Mutating a minibinder against a bacterial HEPN domain-containing protein

The target was a bacterial HEPN domain-containing protein with the sequence: MAGPVRPRRSIYCGGGGDRGGLVNSRRDSLYPEDWRVVGRQDWHRIHVMLADGDAEGAGLFLQQALEKFLKAYLLGKGWKLKKVHTLQSLLDEATAHDDAIRPFRGLCEQASAFYMAERYPTLGGTGLELEEVKPLLPEARSLITALFPDEVMQ

The starting minibinder had the sequence: MKKVTKEELKALLESYGVEFDEEMEDEEMFSVDTFDEDGNDVFIAVMKDPEDGDYWVKVFTFPN

Predicted complex (target, then binder):
Amino acid sequence: MAGPVRPRRSIYCGGGGDRGGLVNSRRDSLYPEDWRVVGRQDWHRIHVMLADGDAEGAGLFLQQALEKFLKAYLLGKGWKLKKVHTLQSLLDEATAHDDAIRPFRGLCEQASAFYMAERYPTLGGTGLELEEVKPLLPEARSLITALFPDEVMQ
Amino acid sequence: MKKVTKEELKALLESYGVEFDEEMEDEEMFSVDTFDEDGNDVFIAVMKDPEDGDYWVKVFTFPN
């Protein structure tokens, strides 16, 4: 990957939209459920991208979903929302609360790069394939369920 | 992704009713979840180019 390691940030702009809606949402919510809502949206979007044959989009939304669920988990544990450079860094912080999720570190390392692959046209990034993303979904689902046993992941 | 200037990014976000503010400008990357005029969900991925301060942008639309 060319370029520097980048912090992962998500900005949620919810509400009703123009004319039928009113309001910019909080840029960085402190409520764990807000992050779970957007995490579920991104999880669904993985499947939309896969159905369209868009492996790079699928990877992007996999990275986004994992980030949002990890942040939701940490915020629920009293974590102060902060800049974090990678999914594996978020996972490392989460293991202080549940050591059983430590085996998911490799998944987080792989998925953390997918957002940059969409943005930065490196030799490796422009070649993301469906077979690189699809096999990660069962493990990603297991991580999300370990963080939130009541999530029903498709 | 498409490379755009800061002014083009601001205009794009404003077309969705989203203000480009100092916090967004300070970010190396961010995303926006919003809606279009037809009520479809829209996701906008944004990354600042560290070399020249322009931006890389991709807009995803999800029909409802």

All structures and effects on binding described here were computed, and none was tested by experiment.

The first round made K58I and F62Y together, a pair predicted to compromise binding severely. Both positions lay on the binder's fourth strand. Lys58 had only grazed the target's Asp54 and Glu118, and isoleucine brushed Met116 and Tyr120 instead. Phe62 had rested against the target's Arg45, Val48, Met49 and Phe61, whereas tyrosine left that largely hydrophobic patch and hydrogen bonded to His44 as the binder shifted. Either mutation could have been responsible, and the starting design remained the current lead.

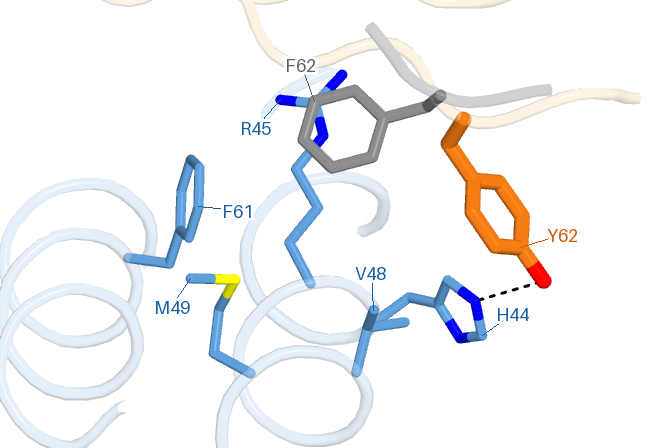
F62Y beside target His44, Arg45, Val48, Met49 and Phe61, with the old side chain in gray, the new one in orange and the target's residues in blue. Each close-up shows one of several predicted models, with close polar atoms joined by dashes; the text goes by what most predictions agree on, which may be fewer bonds.

In the second round, K58R alone sent predicted binding up. Where lysine had made only glancing contact, arginine formed salt bridges with the target's Asp54 and Glu118. Its longer reach and broad guanidinium group probably let it serve both carboxylates at once. The binder also repositioned, pairing its Asp21 with the target's Arg27. This variant became the current lead.

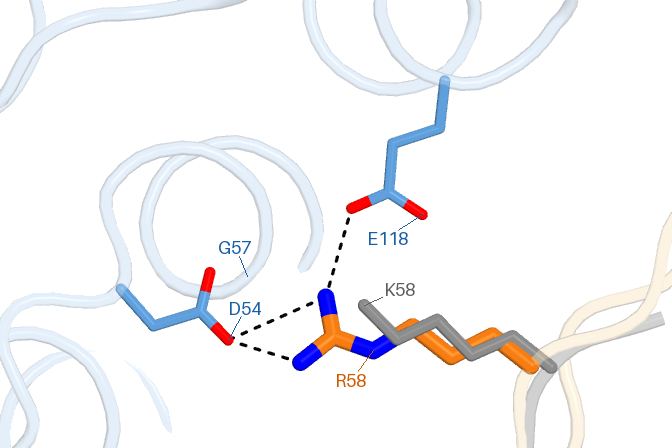
K58R with target Asp54, Gly57 and Glu118.

The third round introduced E27V and F62L, which were expected to impair engagement with the target. Glu27, in a binder loop, had formed a salt bridge with the target's Arg8, while valine merely brushed Val84. Leucine at position 62 still met the target's Arg45 and Phe61 but no longer reached Val48 or Met49. Both the lost charge and the smaller hydrophobic surface may have mattered, and neither mutation was kept.

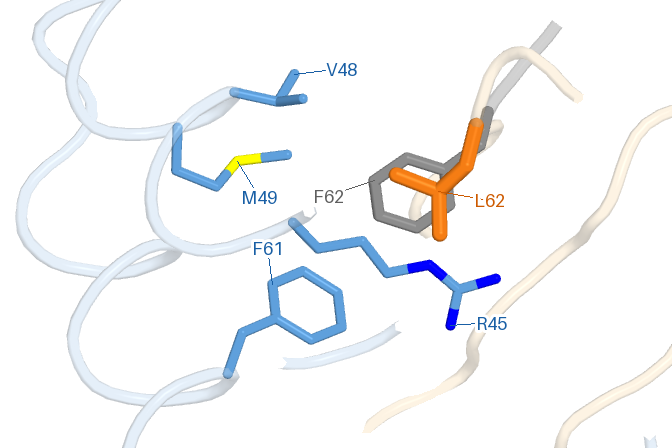
F62L with target Arg45, Val48, Met49 and Phe61.

With F35L and R58Q in place in the fourth round, the modeled binder plausibly bound less well than the current lead. Position 35, on the second strand, had no lasting contact with the target as either residue. Neutral glutamine at 58 gave up the salt bridges to the target's Asp54 and Glu118 and found no steady replacement. That made R58Q the likelier cause, although it was not tried alone. The pair was dropped.

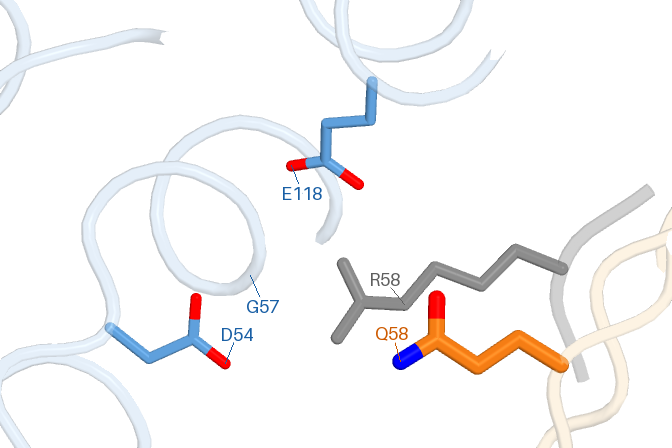
R58Q with target Asp54, Gly57 and Glu118.

The fifth round's variant, carrying E23D and F62Y, was predicted to perform far worse than the current lead. Glu23, on the binder's second helix, had paired with the target's Arg27 and Lys83, and the shorter aspartate retained only Arg27. Tyr62 this time kept the same neighbors as phenylalanine, so its contacts revealed no penalty. Burying a hydroxyl in a mostly nonpolar site can be costly, which would fit both rounds with tyrosine, but each included a second mutation. The current lead stood.

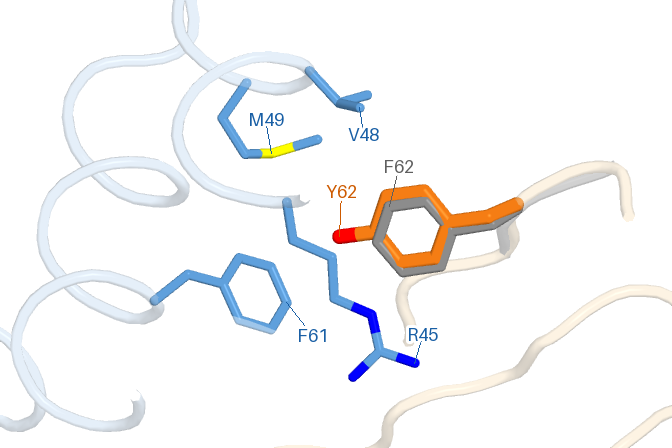
F62Y with target Arg45, Val48, Met49 and Phe61, the old binder laid onto the new pose.

For the binder carrying E28N and R58K in the sixth round, the computed association was strongly disfavored relative to the current lead. The loop residue Glu28 had only skimmed the target's Pro7, and asparagine held no steady contact. Lys58 paired with the target's Asp54 but not Glu118, and in the shifted complex the binder's Glu23 lost its bridge to the target's Arg27. The weaker anchoring at 58 seemed the more likely problem, and both mutations were set aside.

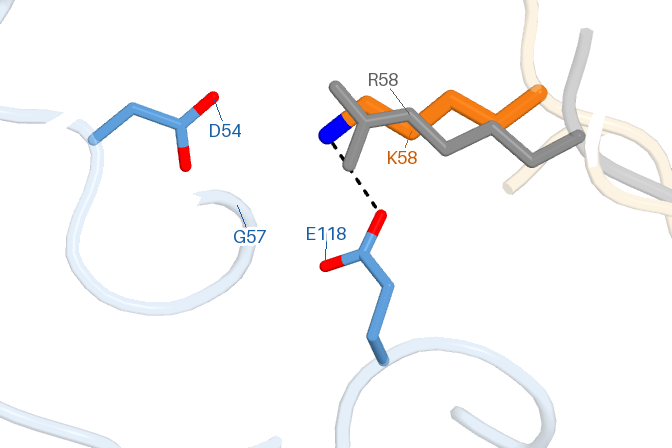
R58K with target Asp54, Gly57 and Glu118.

The seventh round made M29E, which was predicted to leave binding essentially untouched. Met29, on the second strand, had lain against the target's Arg9 and Tyr115. Glutamate kept Tyr115 and exchanged Arg9 for Gly14, suggesting that its nonpolar stem could partly stand in for methionine. The binder's Asp21 and Glu23 lost their salt bridges to the target's Arg27, with no evident net cost. The current lead was unchanged.

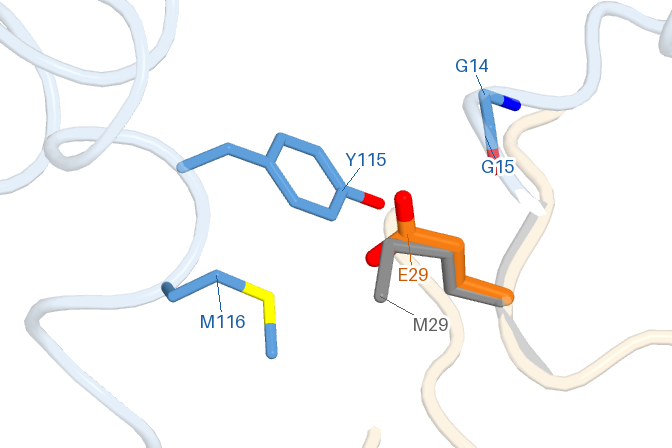
M29E with target Gly14, Gly15, Tyr115 and Met116, the old binder laid onto the new pose.

In the eighth round, E28S with R58K brought predicted binding down. Serine lost the faint touch of Glu28 on the target's Pro7, and Lys58 again reached Asp54 without Glu118. The binder moved, gaining contacts with the target's Tyr12 and Cys13, but these apparently did not compensate. Two setbacks sharing R58K pointed toward the lysine, though both had also removed Glu28. Neither mutation was retained.

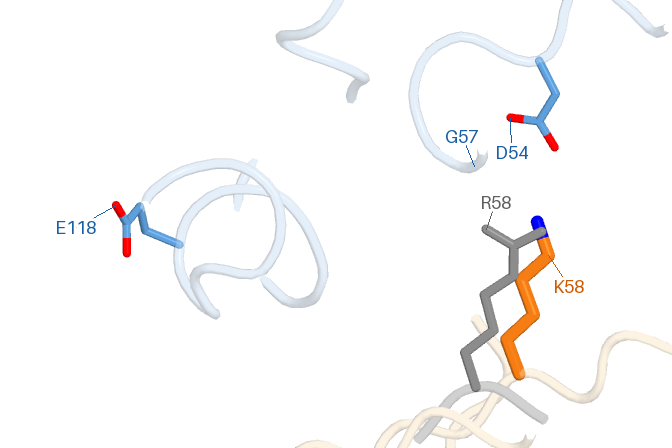
R58K with target Asp54, Gly57 and Glu118.

When the binder took on M29E and M47A in the ninth round, its modeled engagement with the target was enhanced. Glu29 stayed against the target's Tyr115 and made a backbone-to-backbone hydrogen bond with Gly14. Met47, on the third strand, had leaned on the target's Tyr115 and Arg119, while alanine made no steady contact. Since M29E alone had been neutral, the gain appeared to need M47A, by itself or in combination. Removing bulk may have let the strands settle differently, as the pose did change. Both mutations entered the current lead.

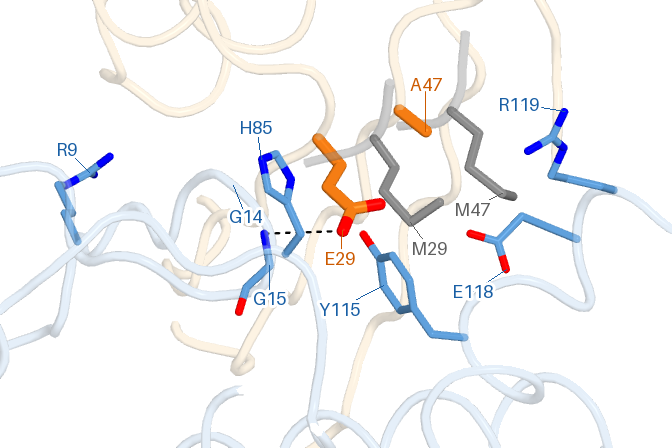
M29E and M47A with target Arg9, Gly14, Gly15, His85, Tyr115, Glu118 and Arg119.

With D41E and F60L, in the tenth round, the binder was predicted to hold the target less well. On the third strand, Asp41 had hydrogen bonded to the target's Gln41, and glutamate formed a salt bridge with Arg45 instead. On the fourth, Phe60 had covered the target's Met49, Gly57, Leu60 and Phe61, of which leucine kept only Phe61. The lost packing plausibly outweighed the new ion pair, although the effects were not separated. The pair was discarded.

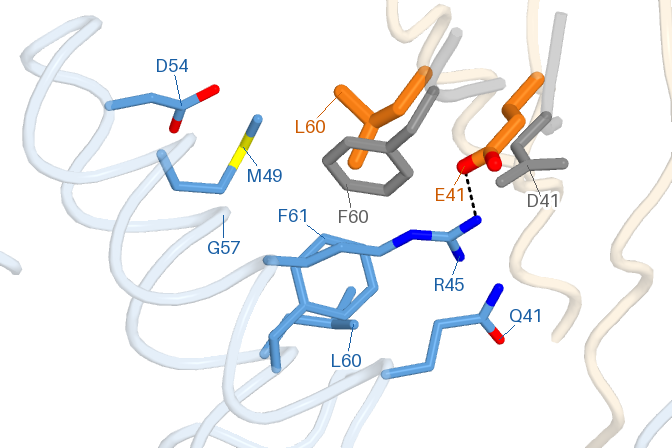
F60L and D41E with target Gln41, Arg45, Met49, Asp54, Gly57, Leu60 and Phe61.

The E28D variant of the eleventh round performed on par with the current lead in the predictions. Neither glutamate nor aspartate held a steady contact with the target from this loop position. Shortening the side chain while keeping its charge seemed to matter little, even though the pose shifted. Glu28 stayed.

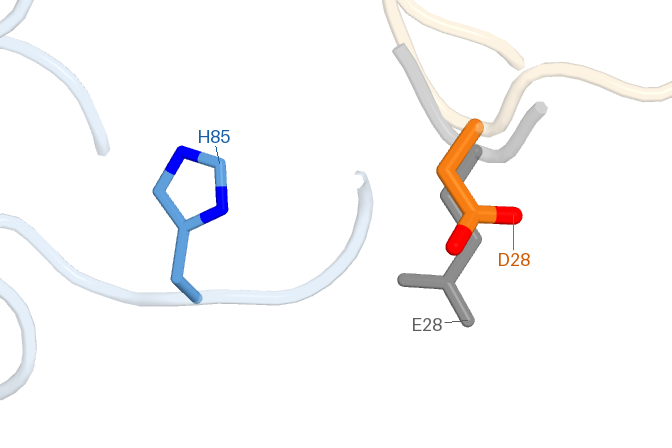
E28D with target His85.

For the binder carrying F35Y in the twelfth round, the predicted association was level with that of the current lead. Phe35 now lay against the target's Pro7, which tyrosine only grazed. New contacts appeared elsewhere, including a hydrogen bond from the binder's Ser31 to the target's Arg119, without a net benefit. Position 35 looked peripheral enough to tolerate a hydroxyl, and the mutation was not adopted.

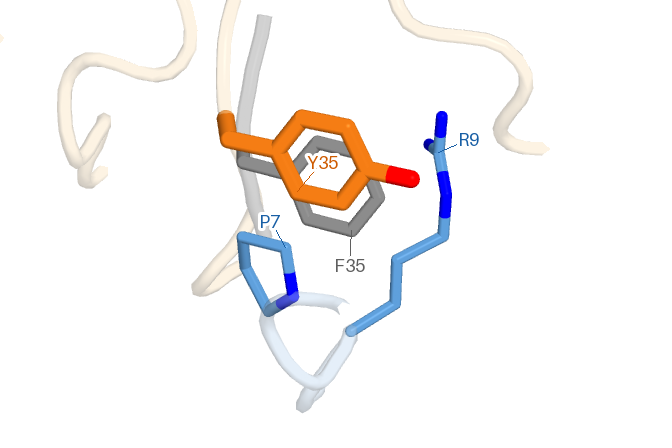
F35Y with target Pro7 and Arg9.

The thirteenth round made E23D alone, which would probably leave binding as it was, according to the model. Glu23 had rested against the target's Arg19, and aspartate had no lasting partner, so that contact appeared dispensable. This cast more suspicion on F62Y for the large loss in the fifth round, though the binder had changed since then. The current lead kept Glu23.

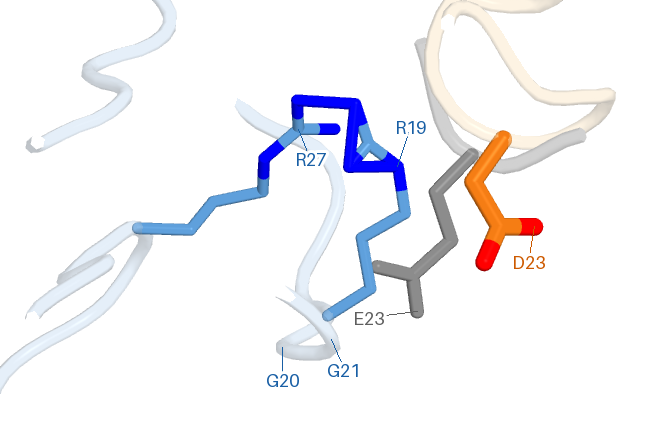
E23D with target Arg19, Gly20, Gly21 and Arg27.

In the fourteenth round, E27D raised predicted binding above that of the current lead. Glu27 had been lying against the target's Cys13, whereas aspartate formed a salt bridge with Lys83. The binder shifted, its Phe30 made a backbone hydrogen bond with the target's Tyr115, and its Ala45 and Met1 settled against Tyr115 and Met116, respectively. The shorter side chain may have placed its charge where the loop and the neighboring strands could engage together. This variant became the current lead.

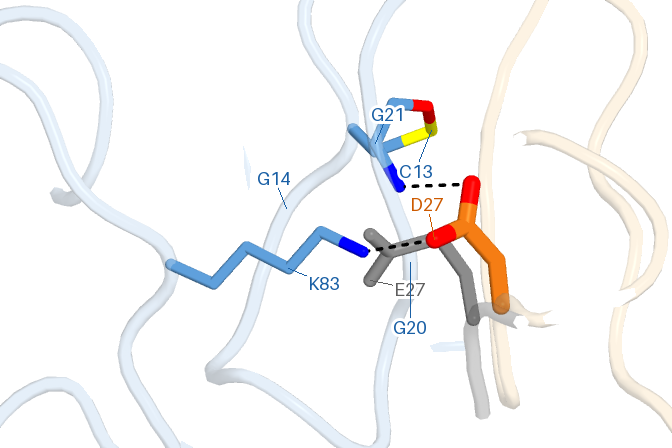
E27D with target Cys13, Gly14, Gly20, Gly21 and Lys83.

Once the binder took on F30I in the fifteenth round, its engagement was expected to be impaired. Phe30, on the second strand, had made a backbone hydrogen bond with the target's Tyr115. Isoleucine bonded to Arg119 instead and lay against Tyr12. The binder's Glu29 lost a salt bridge to the target's Arg119, and its Ala45 left Tyr115. The branched side chain perhaps reseated the strand less favorably, despite new ion pairs elsewhere. Phe30 was retained.

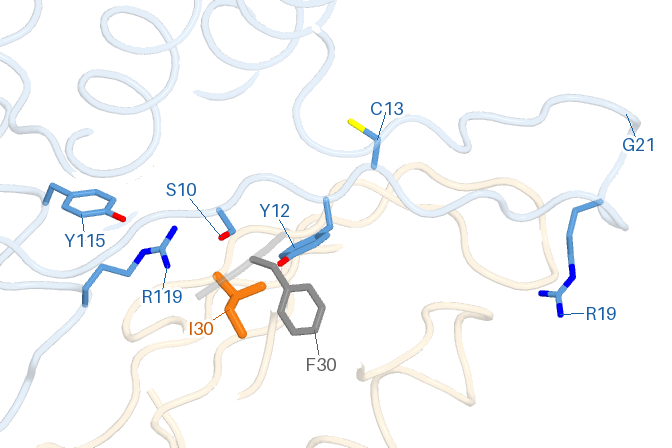
F30I with target Ser10, Tyr12, Cys13, Arg19, Gly21, Tyr115 and Arg119.

With D27N in place in the sixteenth round, the binder plausibly bound worse in the model. Asparagine, similar in size but uncharged, lost the salt bridge to the target's Lys83 and rested against Arg19. The contacts of binder Met1, Phe30 and Ala45 that had arrived with Asp27 also disappeared. Together with the earlier glutamate, this suggested that both charge and length mattered here. Asp27 stayed.

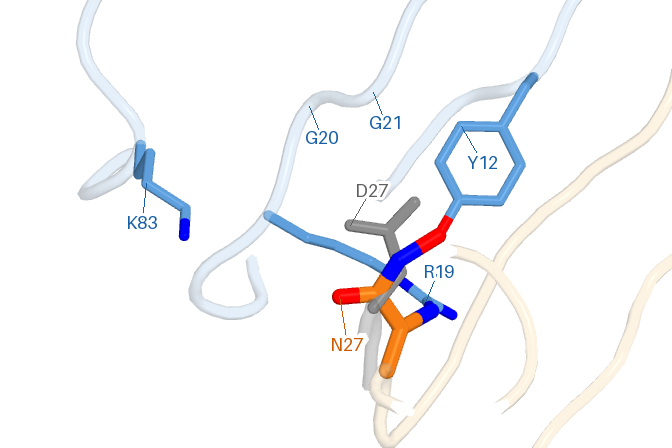
D27N with target Tyr12, Arg19, Gly20, Gly21 and Lys83.

The seventeenth round's R58K variant was computed to perform far worse than the current lead. Lysine once more kept the target's Asp54 and lost Glu118. As the binder shifted, its Ala45 and Val46 let go of the target's Tyr115, and its Trp56 left Arg119. With no accompanying mutation, the loss belonged to this substitution, supporting the view that arginine secured the pose by spanning the two acids. Arg58 was kept.

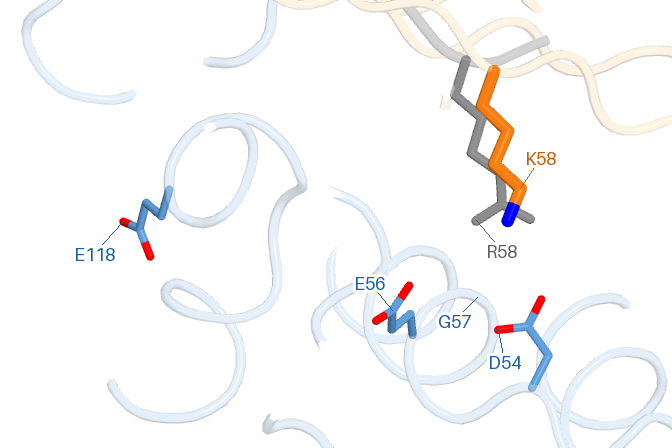
R58K with target Asp54, Glu56, Gly57 and Glu118.

The best design overall came from the fourteenth round. It carried E27D, M29E, M47A and K58R, and was predicted to bind far better than the starting design. Its sequence was: MKKVTKEELKALLESYGVEFDEEMEDDEEFSVDTFDEDGNDVFIAVAKDPEDGDYWVRVFTFPN

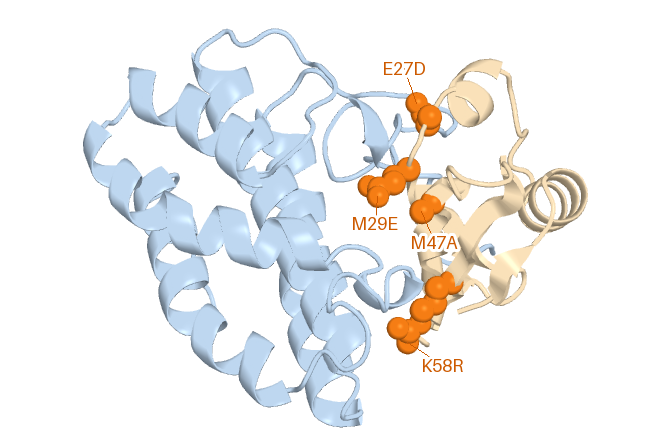
The whole final complex, with the target in pale blue, the binder in pale orange and the side chains that differ from the start as orange spheres.

The predictions favored arginine at binder position 58, spanning the target's Asp54 and Glu118, and aspartate at 27, facing Lys83. They also favored phenylalanine at 60 and 62 on the hydrophobic surface formed by the target's Val48, Met49, Leu60 and Phe61, although those positions were only ever changed alongside others. The binder's Phe43, never varied, extended that packing. Around the target's Tyr115 and Arg119, the preferred arrangement combined Glu29 with a small alanine at 47 and kept Phe30, with backbone hydrogen bonds from binder residues 30 and 46 to Tyr115.

Conservative changes at binder positions 23, 28 and 35 made little predicted difference when tried alone. The models argued most clearly against lysine at 58, asparagine at 27 and isoleucine at 30. On the less direct evidence of paired mutations, they also discouraged uncharged residues at 58, valine at 27, leucine at 60 or 62, and tyrosine at 62.